Substitutions in an antibody Fv designed against a Massilia zinc-finger protein

An aspartate on a cysteine-bearing loop lay at the heart of the site, within reach of both antibody chains. The target was a transcription factor zinc-finger domain-containing protein from an unclassified Massilia, possibly represented by a single domain. Every structure and binding outcome described here was computed, and none was measured.

Target sequence: MEAYWYKVCPRCDGQGRLVICKRSDNGALFFHCDECEAAWNTAPEIGDPGKVFMGLDIPATRAGMDDIARHGWTQYAKKPYHK

Starting Fv: VH: QVQLQQSDAELVKPGASVKISCKASGYTYKKYFMHWVKQKPEQGLEWIGYIFHYNGGTKYNEKFKGKATLTADKSSSTAYMQLNSLTSEDSAVYFCKMSGYDYWGQGTTLTVSS VL: DIVMTQSQKFMSTSLGNRVSVTCKASQNIDNDLAWFQQKPGQSPKTLIYSASYRVSGVPDRFTGSGSGTDFTLTINNVQSEDLAEYFCQQYYDKPPTFGGGTKLEIK

Predicted starting complex, target first:
Amino acid sequence: MEAYWYKVCPRCDGQGRLVICKRSDNGALFFHCDECEAAWNTAPEIGDPGKVFMGLDIPATRAGMDDIARHGWTQYAKKPYHK
Amino acid sequence: QVQLQQSDAELVKPGASVKISCKASGYTYKKYFMHWVKQKPEQGLEWIGYIFHYNGGTKYNEKFKGKATLTADKSSSTAYMQLNSLTSEDSAVYFCKMSGYDYWGQGTTLTVSS
Amino acid sequence: DIVMTQSQKFMSTSLGNRVSVTCKASQNIDNDLAWFQQKPGQSPKTLIYSASYRVSGVPDRFTGSGSGTDFTLTINNVQSEDLAEYFCQQYYDKPPTFGGGTKLEIK
Repeated sequence: MEAYWYKVCPRCDGQGRLVICKRSDNGALFFHCDECEAAWNTAPEIGDPGKVFMGLDIPATRAGMDDIARHGWTQYAKKPYHK
Repeated sequence: QVQLQQSDAELVKPGASVKISCKASGYTYKKYFMHWVKQKPEQGLEWIGYIFHYNGGTKYNEKFKGKATLTADKSSSTAYMQLNSLTSEDSAVYFCKMSGYDYWGQGTTLTVSS
Repeated sequence: DIVMTQSQKFMSTSLGNRVSVTCKASQNIDNDLAWFQQKPGQSPKTLIYSASYRVSGVPDRFTGSGSGTDFTLTINNVQSEDLAEYFCQQYYDKPPTFGGGTKLEIK
């Protein structure tokens, strides 16, 4: 399954990539930094220290294109994610 | 609240080395970068590099490779920057910055004088 | 390295005026730009990230605009506490680099 990332993470000054992820409990999508683990629920909130969350208690996976398209997030799937 | 406390100002001779410390307290998440930034009087800011608290990984601006060495002591939550072979060009204020926007140390002034 | 240029080193204004601080990147950086404020004797403070998004708690008289290579920080209704130096920083590519700064003086 191919995963996607949107942009570099502003919290770690561009060190990480914001990967599109899916919560296992409800299927909601969010952005997650692959280095500092900062996360945001929506694109406009990316970088806002008042909206960031860290260390999810709820399992999540990387979102595939089927989930991304279903949520109307294709505009954020800018680059294939390879780690 | 997160606080970063840096070591005191240093006055040193050319050719010496110094080690500047940055002690973190009040943080809640352990996967953070500690960045170091140089600010010369009447000049801008320069990024030196980071140390990743979680695994000790480092990255350096090429300009500072060989000049700066970044280390950390996880048990004391303290990051260190060693500056070697000091010249007057190294006279500056040095900041540590934790990943996040408002987590800066107070700065450590280094004066290298002949 | 991506060079960030702030062509105005000093700006002087009066209370209540609008001022614009500019920053130019030597190559496209999309919107991966932050603005910092540094008051005299203090550490820097982040005002704007992603070119146009305000950090929570920053007054809405601070606005950021631009993308690609040309960026602007606009301060509306300048207040006495806005006496500071303003820096841009790109985080698009390594190493992150800063503009040279613009000192705002209030008459």

Numbering is sequential along each chain. Binder residues carry a VH or VL label, and unlabelled residues belong to the target.

In the starting model, Asp13 formed a salt bridge with VH Lys97 and lay against VH His35 and VL Tyr91. Beside it, VH Phe33 covered Cys12, Gln15, Glu35 and Cys36. Further salt bridges joined VH Lys31 to Glu37 and VL Asp32 to Lys7. Each variant was made from the best design at that point, called the current lead, and compared with it.

(1) The VL P96L variant was set against the starting design, and its predicted binding was superior. The proline in CDR-L3 had made no consistent contact, whereas the leucine just reached Asp13 and Gln15. Elsewhere, VH His35 met Gln15, and hydrogen bonds appeared from VH Tyr27 to Arg11 and from VL Tyr49 to Asp13. Since the leucine's own contacts were light, the benefit may have come from better seating of the whole target loop. This variant became the current lead.

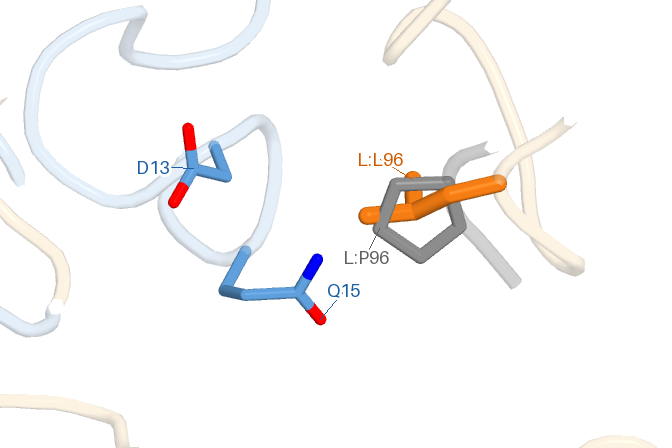
VL P96L beside Asp13 and Gln15, with the old side chain in gray, the new one in orange and target residues in blue. In every panel, a dashed line is a polar contact in that particular model; the text goes by what most predictions agree on, which may be fewer bonds.

(2) The variant carrying VH G100L and VL Y92N was predicted to bind far less strongly. The glycine in CDR-H3 had formed a main-chain hydrogen bond with the backbone of Arg11, while the tyrosine in CDR-L3 had only grazed Val8. No reliable model of the new complex emerged. A leucine might have obstructed the close approach of the backbones, although the substitutions were not tested separately. Both were discarded.

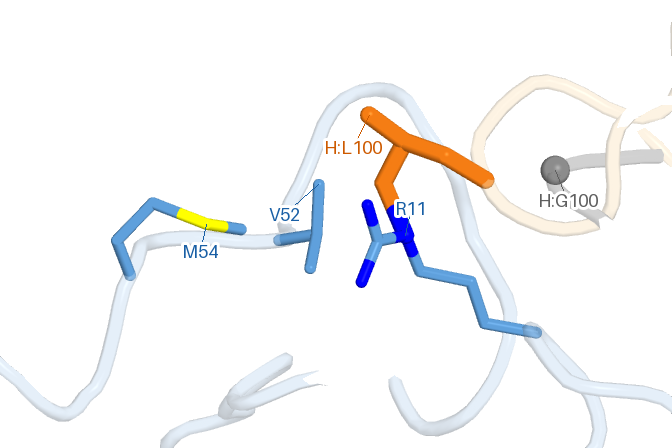
VH G100L with target residues Arg11, Val52 and Met54.

(3) The computed effect of VH S99D on binding, judged against the current lead, was a large reduction. The serine in CDR-H3 had rested against Cys12, and the variant could not be placed on the target with confidence. Repulsion between the added carboxylate and nearby Asp13 was a possible cause in this sequence background. The lead was unchanged.

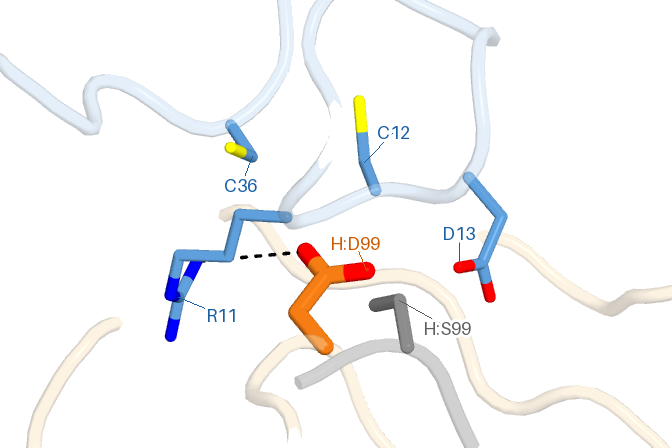
VH S99D with target residues Arg11, Cys12, Asp13 and Cys36.

(4) When VL S50N and VL P95S were together compared with the current lead, modelled binding proved superior. VL Ser50, in CDR-L2, had only brushed Pro10, Ile46 and Gly47. The longer asparagine lay against Pro10 and hydrogen-bonded to Lys7 and the Ile46 backbone, a role suited to an amide that can both accept and donate. VH Tyr101 and VL Tyr49 gained hydrogen bonds to the backbones of Gly47 and Asp48, respectively, while the losses included the bond from VL Asn31 to Lys7. VL position 95 had no stable contact before or after, making the asparagine the likelier contributor. Both substitutions were carried forward.

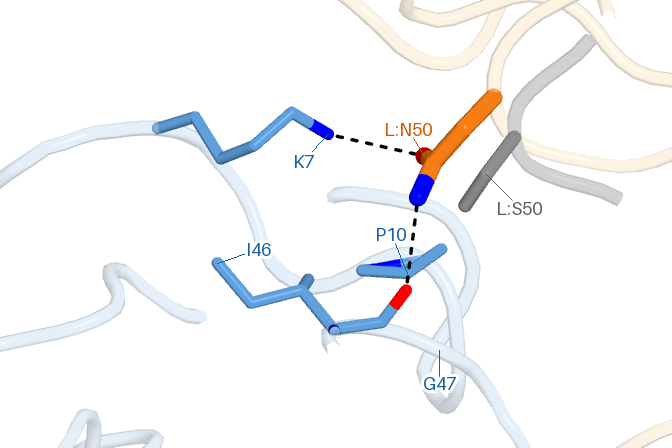
VL S50N with target residues Lys7, Pro10, Ile46 and Gly47.

(5) The variant combining VH Y29L and VH K97E was expected to bind much less strongly. The tyrosine in CDR-H1 had contacted Met54, and the lysine in CDR-H3 had paired with Asp13. The new complex was too uncertain to interpret. Placing a negative charge opposite Asp13 was the most plausible cause, though a cost from the leucine could not be excluded. Neither substitution was kept.

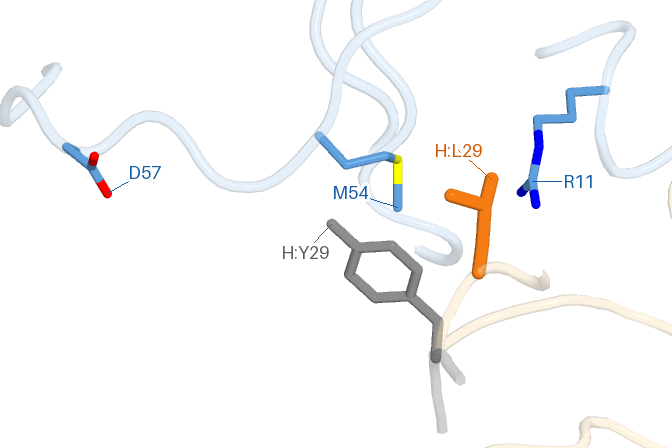
VH Y29L with target residues Arg11, Met54 and Asp57.

(6) The joint effect of VH Y101G and VL Y91F was a reduction in predicted binding. VH Tyr101, in CDR-H3, had lain across Gly47 and Pro49 and hydrogen-bonded to the Gly47 backbone, and glycine preserved none of this. The phenylalanine in CDR-L3 retained the contacts of VL Tyr91 with Val8, Pro10, Asp13 and Gly14. This contrast suggested that the missing VH side chain mattered more than the missing VL hydroxyl. The current lead stood.

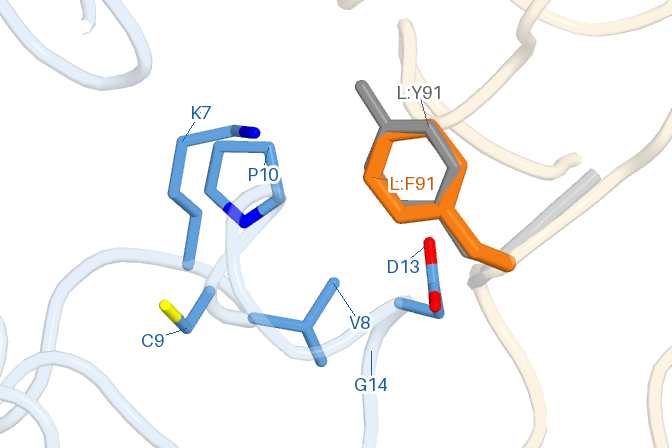
VL Y91F with target residues including Val8, Pro10, Asp13 and Gly14.

(7) Set against the current lead, the VL V55L variant showed superior computed binding. This CDR-L2 valine had contacted Pro49 in the starting model but no longer did so consistently in the lead. Leucine, longer by one carbon, reached the proline ring, and VH Tyr29 also gained contact with Glu37. A closer nonpolar fit at Pro49 probably accounted for the gain, and the substitution was adopted.

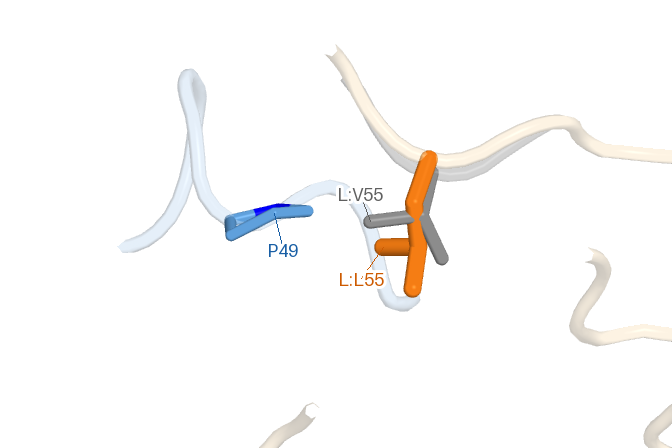
VL V55L with target residue Pro49.

(8) The variant with VH Y29F and VL N31H was predicted to bind less strongly. Phenylalanine kept the tyrosine's contacts with Glu37 and Met54. VL Asn31, in CDR-L1, had regained its hydrogen bond to Lys7 in the current lead, but histidine made no lasting contact. Loss of that bond was the more evident explanation, although it was not isolated. The pair was dropped.

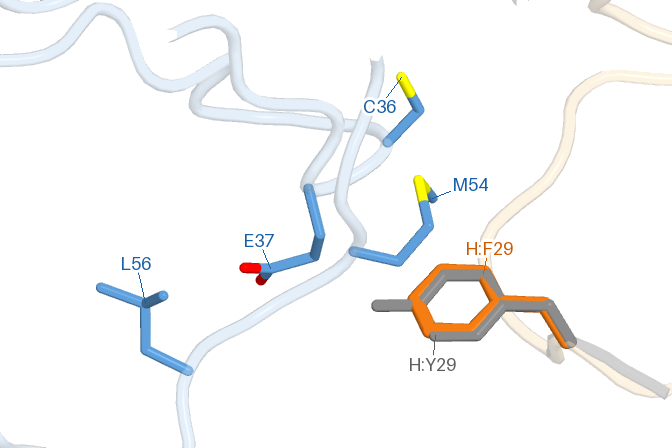
VH Y29F with target residues Cys36, Glu37, Met54 and Leu56.

(9) The modelled effect of VL Y92E on binding was roughly neutral. Tyrosine and glutamate each only skimmed Val8, so this CDR-L3 position appeared peripheral enough to accept either a ring or a charge. The lead kept its tyrosine.

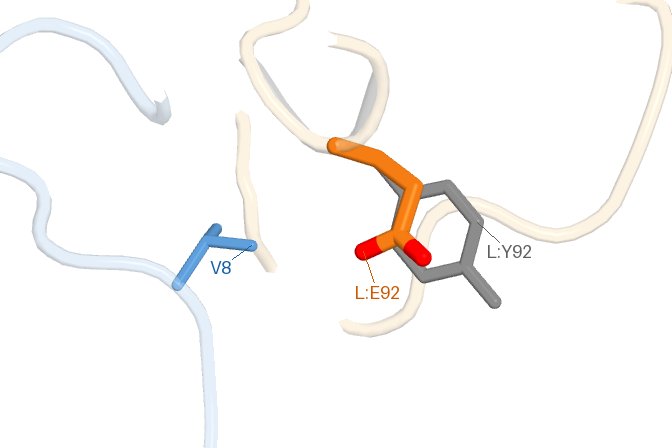
VL Y92E with target residue Val8.

(10) The variant pairing VH F33M with VH Y101I was compared with the current lead, and its predicted binding was far inferior. Methionine maintained the CDR-H1 contacts with Cys12, Gln15 and Glu35. Isoleucine lost the tyrosine's hydrogen bond to Gly47 and its contact with Pro49, making only glancing contact with Pro10 and Gly47. VL Asn50 also came away from Pro10. Loss of the tyrosine probably contributed, but a flexible methionine may also have been a poor substitute for a rigid ring, despite meeting the same residues. Neither was retained.

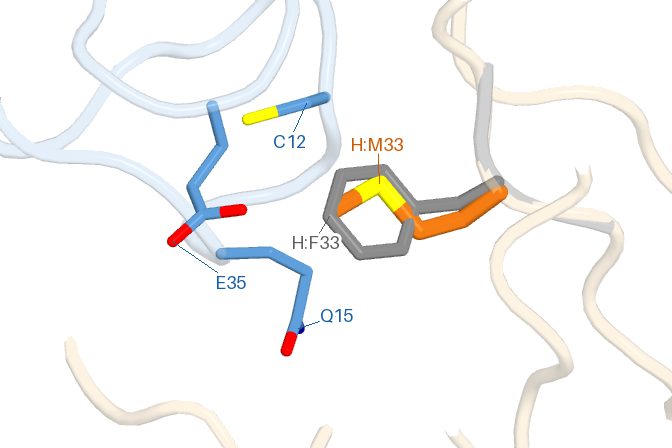
VH F33M with target residues Cys12, Gln15 and Glu35.

(11) With VH F33P and VL Y49A, the Fv was expected to bind far less strongly. The phenylalanine had covered Cys12, Gln15 and Glu35, while the framework tyrosine had rested on Gly47 and hydrogen-bonded to the Asp48 backbone. No dependable arrangement of the complex was obtained. Removing aromatic surface from both sides of the interface was a likely cause, and proline might also have distorted CDR-H1. The variant was set aside.

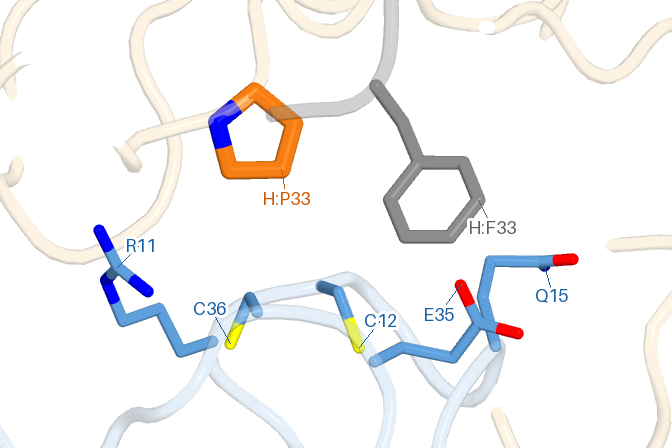
VH F33P with target residues Arg11, Cys12, Gln15, Glu35 and Cys36.

(12) The effect of VH S99D, now tested on the updated lead, was again a large reduction in predicted binding. This time the model was interpretable. Aspartate lay against Cys12 as serine had, but VH His35 lost contact with Asp13, and VH Tyr29 with Glu37. An uncompensated negative charge near these acidic target residues may have been unfavorable. The lead was unchanged.

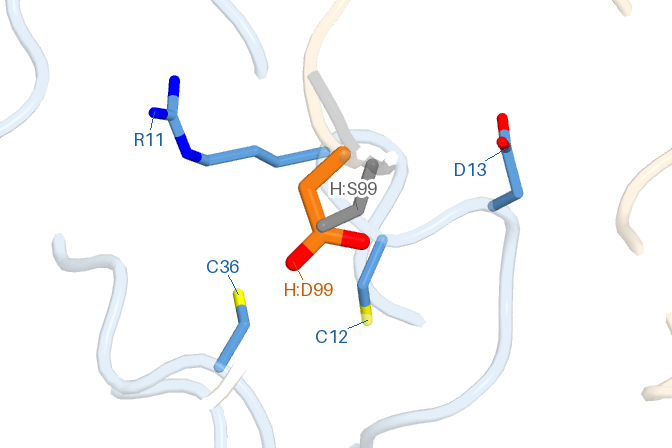
VH S99D alongside Arg11, Cys12, Asp13 and Cys36 of the target.

(13) The VL N50S reversion was set against the current lead, and its computed binding was inferior. Serine lost the hydrogen bonds to Lys7 and the Ile46 backbone and kept only marginal contact with Pro10. VL Leu55 also parted from Pro49. Because VL Ser95 remained in place, this comparison isolated the value of the asparagine introduced in variant 4, which stayed in the lead.

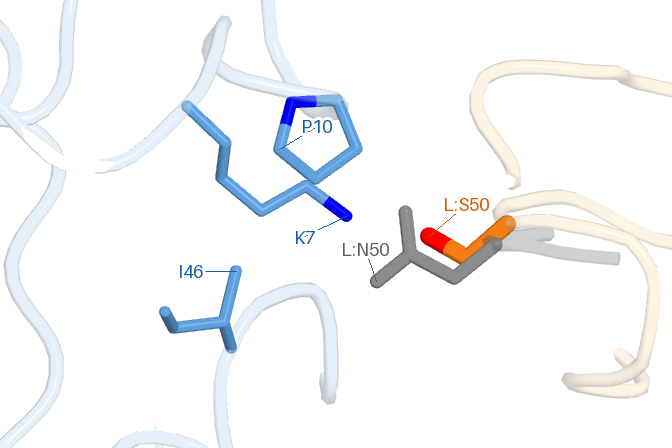
VL N50S with target residues Lys7, Pro10 and Ile46.

(14) The variant carrying VH F33S and VL Y49K was predicted to bind much less strongly. Serine reduced the phenylalanine's broad footprint to a light touch on Cys12. Lysine gave up the tyrosine's contacts with Gly47 and Asp48 for a hydrogen bond to the Pro10 backbone and a salt bridge with Asp13. VH Tyr27 also lost its bond to Arg11, and VL Leu55 its contact with Pro49. The new polar interactions apparently could not make up for the missing rings, and both substitutions were discarded.

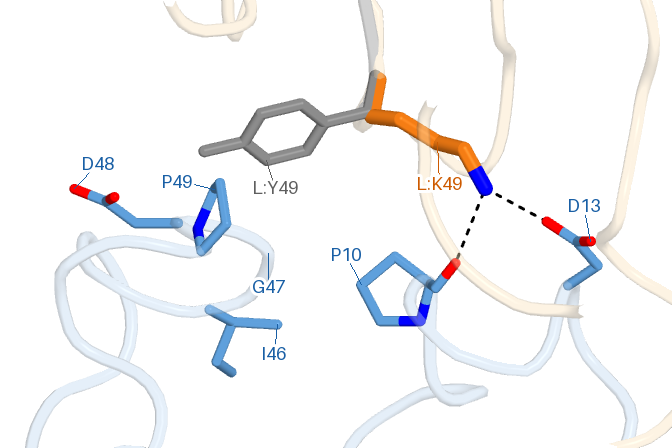
VL Y49K with target residues including Pro10, Asp13, Gly47 and Asp48.

(15) Judged against the current lead, VH Y29V had an approximately neutral effect on modelled binding. Valine gave up the tyrosine's contacts with Glu37 and Met54 and only brushed Arg11. Those contacts therefore seemed to contribute little, which strengthened the case that charge reversal had driven the result of variant 5. The lead kept its tyrosine.

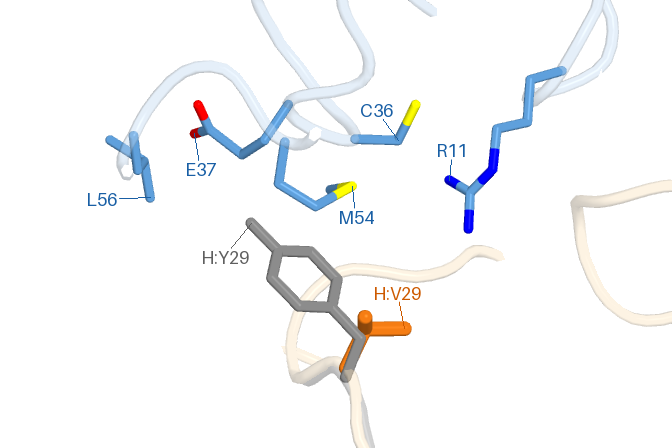
VH Y29V with target residues including Arg11, Glu37 and Met54.

(16) The VL Y53I variant was compared with the current lead, and its predicted binding was essentially indistinguishable. The CDR-L2 tyrosine had only grazed Pro44, and isoleucine made no persistent contact, so there was apparently little to lose. The substitution was not adopted.

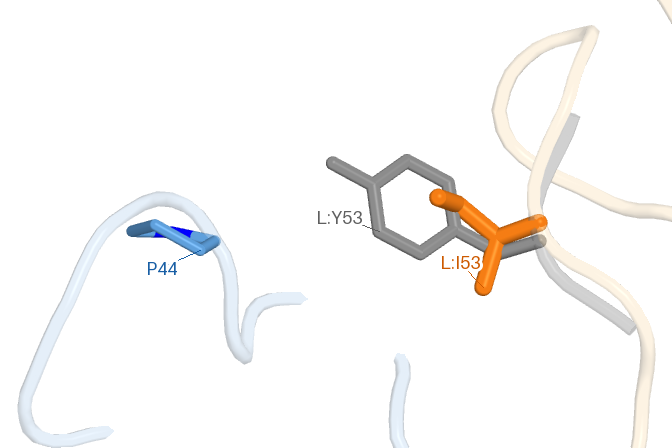
VL Y53I with target residue Pro44.

(17) The variant combining VH S99D and VL Y53K was predicted to bind more strongly. The aspartate lay against Cys12, close to the like charge of Asp13, and the same contacts were lost elsewhere as in variant 12. The lysine, like the tyrosine before it, scarcely reached Pro44. The contacts thus did not explain the gain. Since VH S99D alone had fared far worse on the same lead, the lysine made the difference in this pairing, perhaps by offsetting the added negative charge. It was never tested alone, and both substitutions were carried forward.

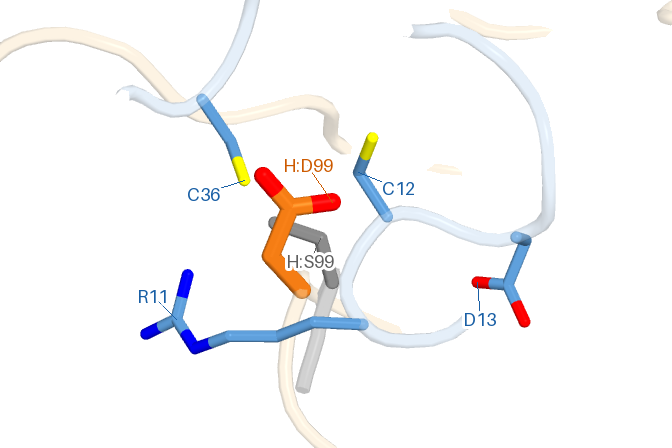
VH S99D shown with target residues Arg11, Cys12, Asp13 and Cys36.

(18) The computed effect of VH H35Y on binding was a large reduction. The CDR-H1 histidine had contacted Gln15. Tyrosine kept that contact, reached Asp13 and hydrogen-bonded to the Cys12 backbone, while VH Tyr50 gained a bond to Gln15. These additions did not account for the decline, although the larger ring may have crowded the center of the interface. Histidine was retained.

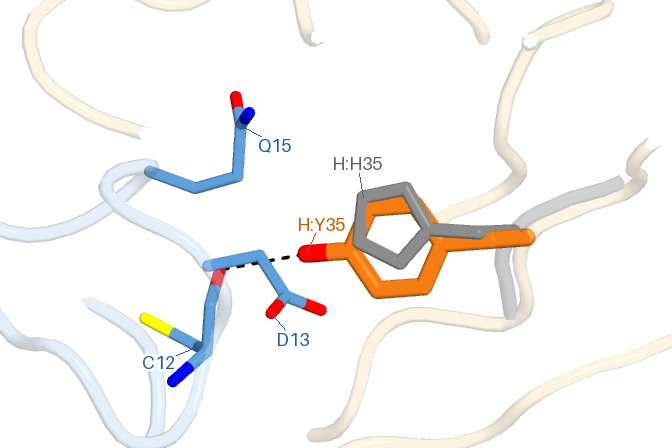
VH H35Y with target residues Cys12, Asp13 and Gln15.

The best design overall was variant 17, which carried VH S99D together with VL S50N, Y53K, V55L, P95S and P96L. Its predicted binding was far better than that of the starting Fv, and its interface was modelled with confidence.

Final Fv: VH: QVQLQQSDAELVKPGASVKISCKASGYTYKKYFMHWVKQKPEQGLEWIGYIFHYNGGTKYNEKFKGKATLTADKSSSTAYMQLNSLTSEDSAVYFCKMDGYDYWGQGTTLTVSS VL: DIVMTQSQKFMSTSLGNRVSVTCKASQNIDNDLAWFQQKPGQSPKTLIYNASKRLSGVPDRFTGSGSGTDFTLTINNVQSEDLAEYFCQQYYDKSLTFGGGTKLEIK

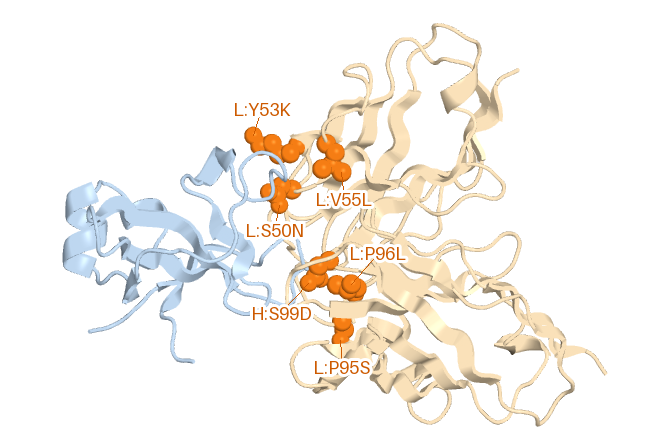
The whole final complex, with the target in pale blue, the binder in pale orange and side chains that differ from the start as orange spheres.

The predictions favored a binder that held the target from Lys7 to Gln15 while also engaging the loop from Ile46 to Pro49. Around Asp13, this meant a positive charge at VH 97, an aromatic ring at VH 33, histidine rather than tyrosine at VH 35, glycine at VH 100 and leucine at VL 96. Lys7 was met by aspartate at VL 32 and asparagines at VL 31 and VL 50, the latter bridging to the Ile46 backbone. The rest of that loop was best served by tyrosines at VH 101 and VL 49, which combined ring contact with hydrogen bonds to the target backbone, and by leucine at VL 55. Single substitutions supported the preferences at VH 35 and VL 50, 55 and 96, whereas the others were inferred from paired substitutions or modelled contacts.

VH 29, VL 53 and VL 92 each tolerated a very different side chain. The predictions disfavored reversing the charge opposite Asp13, adding bulk at VH 35 or VH 100, removing the central aromatic rings, and placing aspartate at VH 99 without the accompanying lysine at VL 53.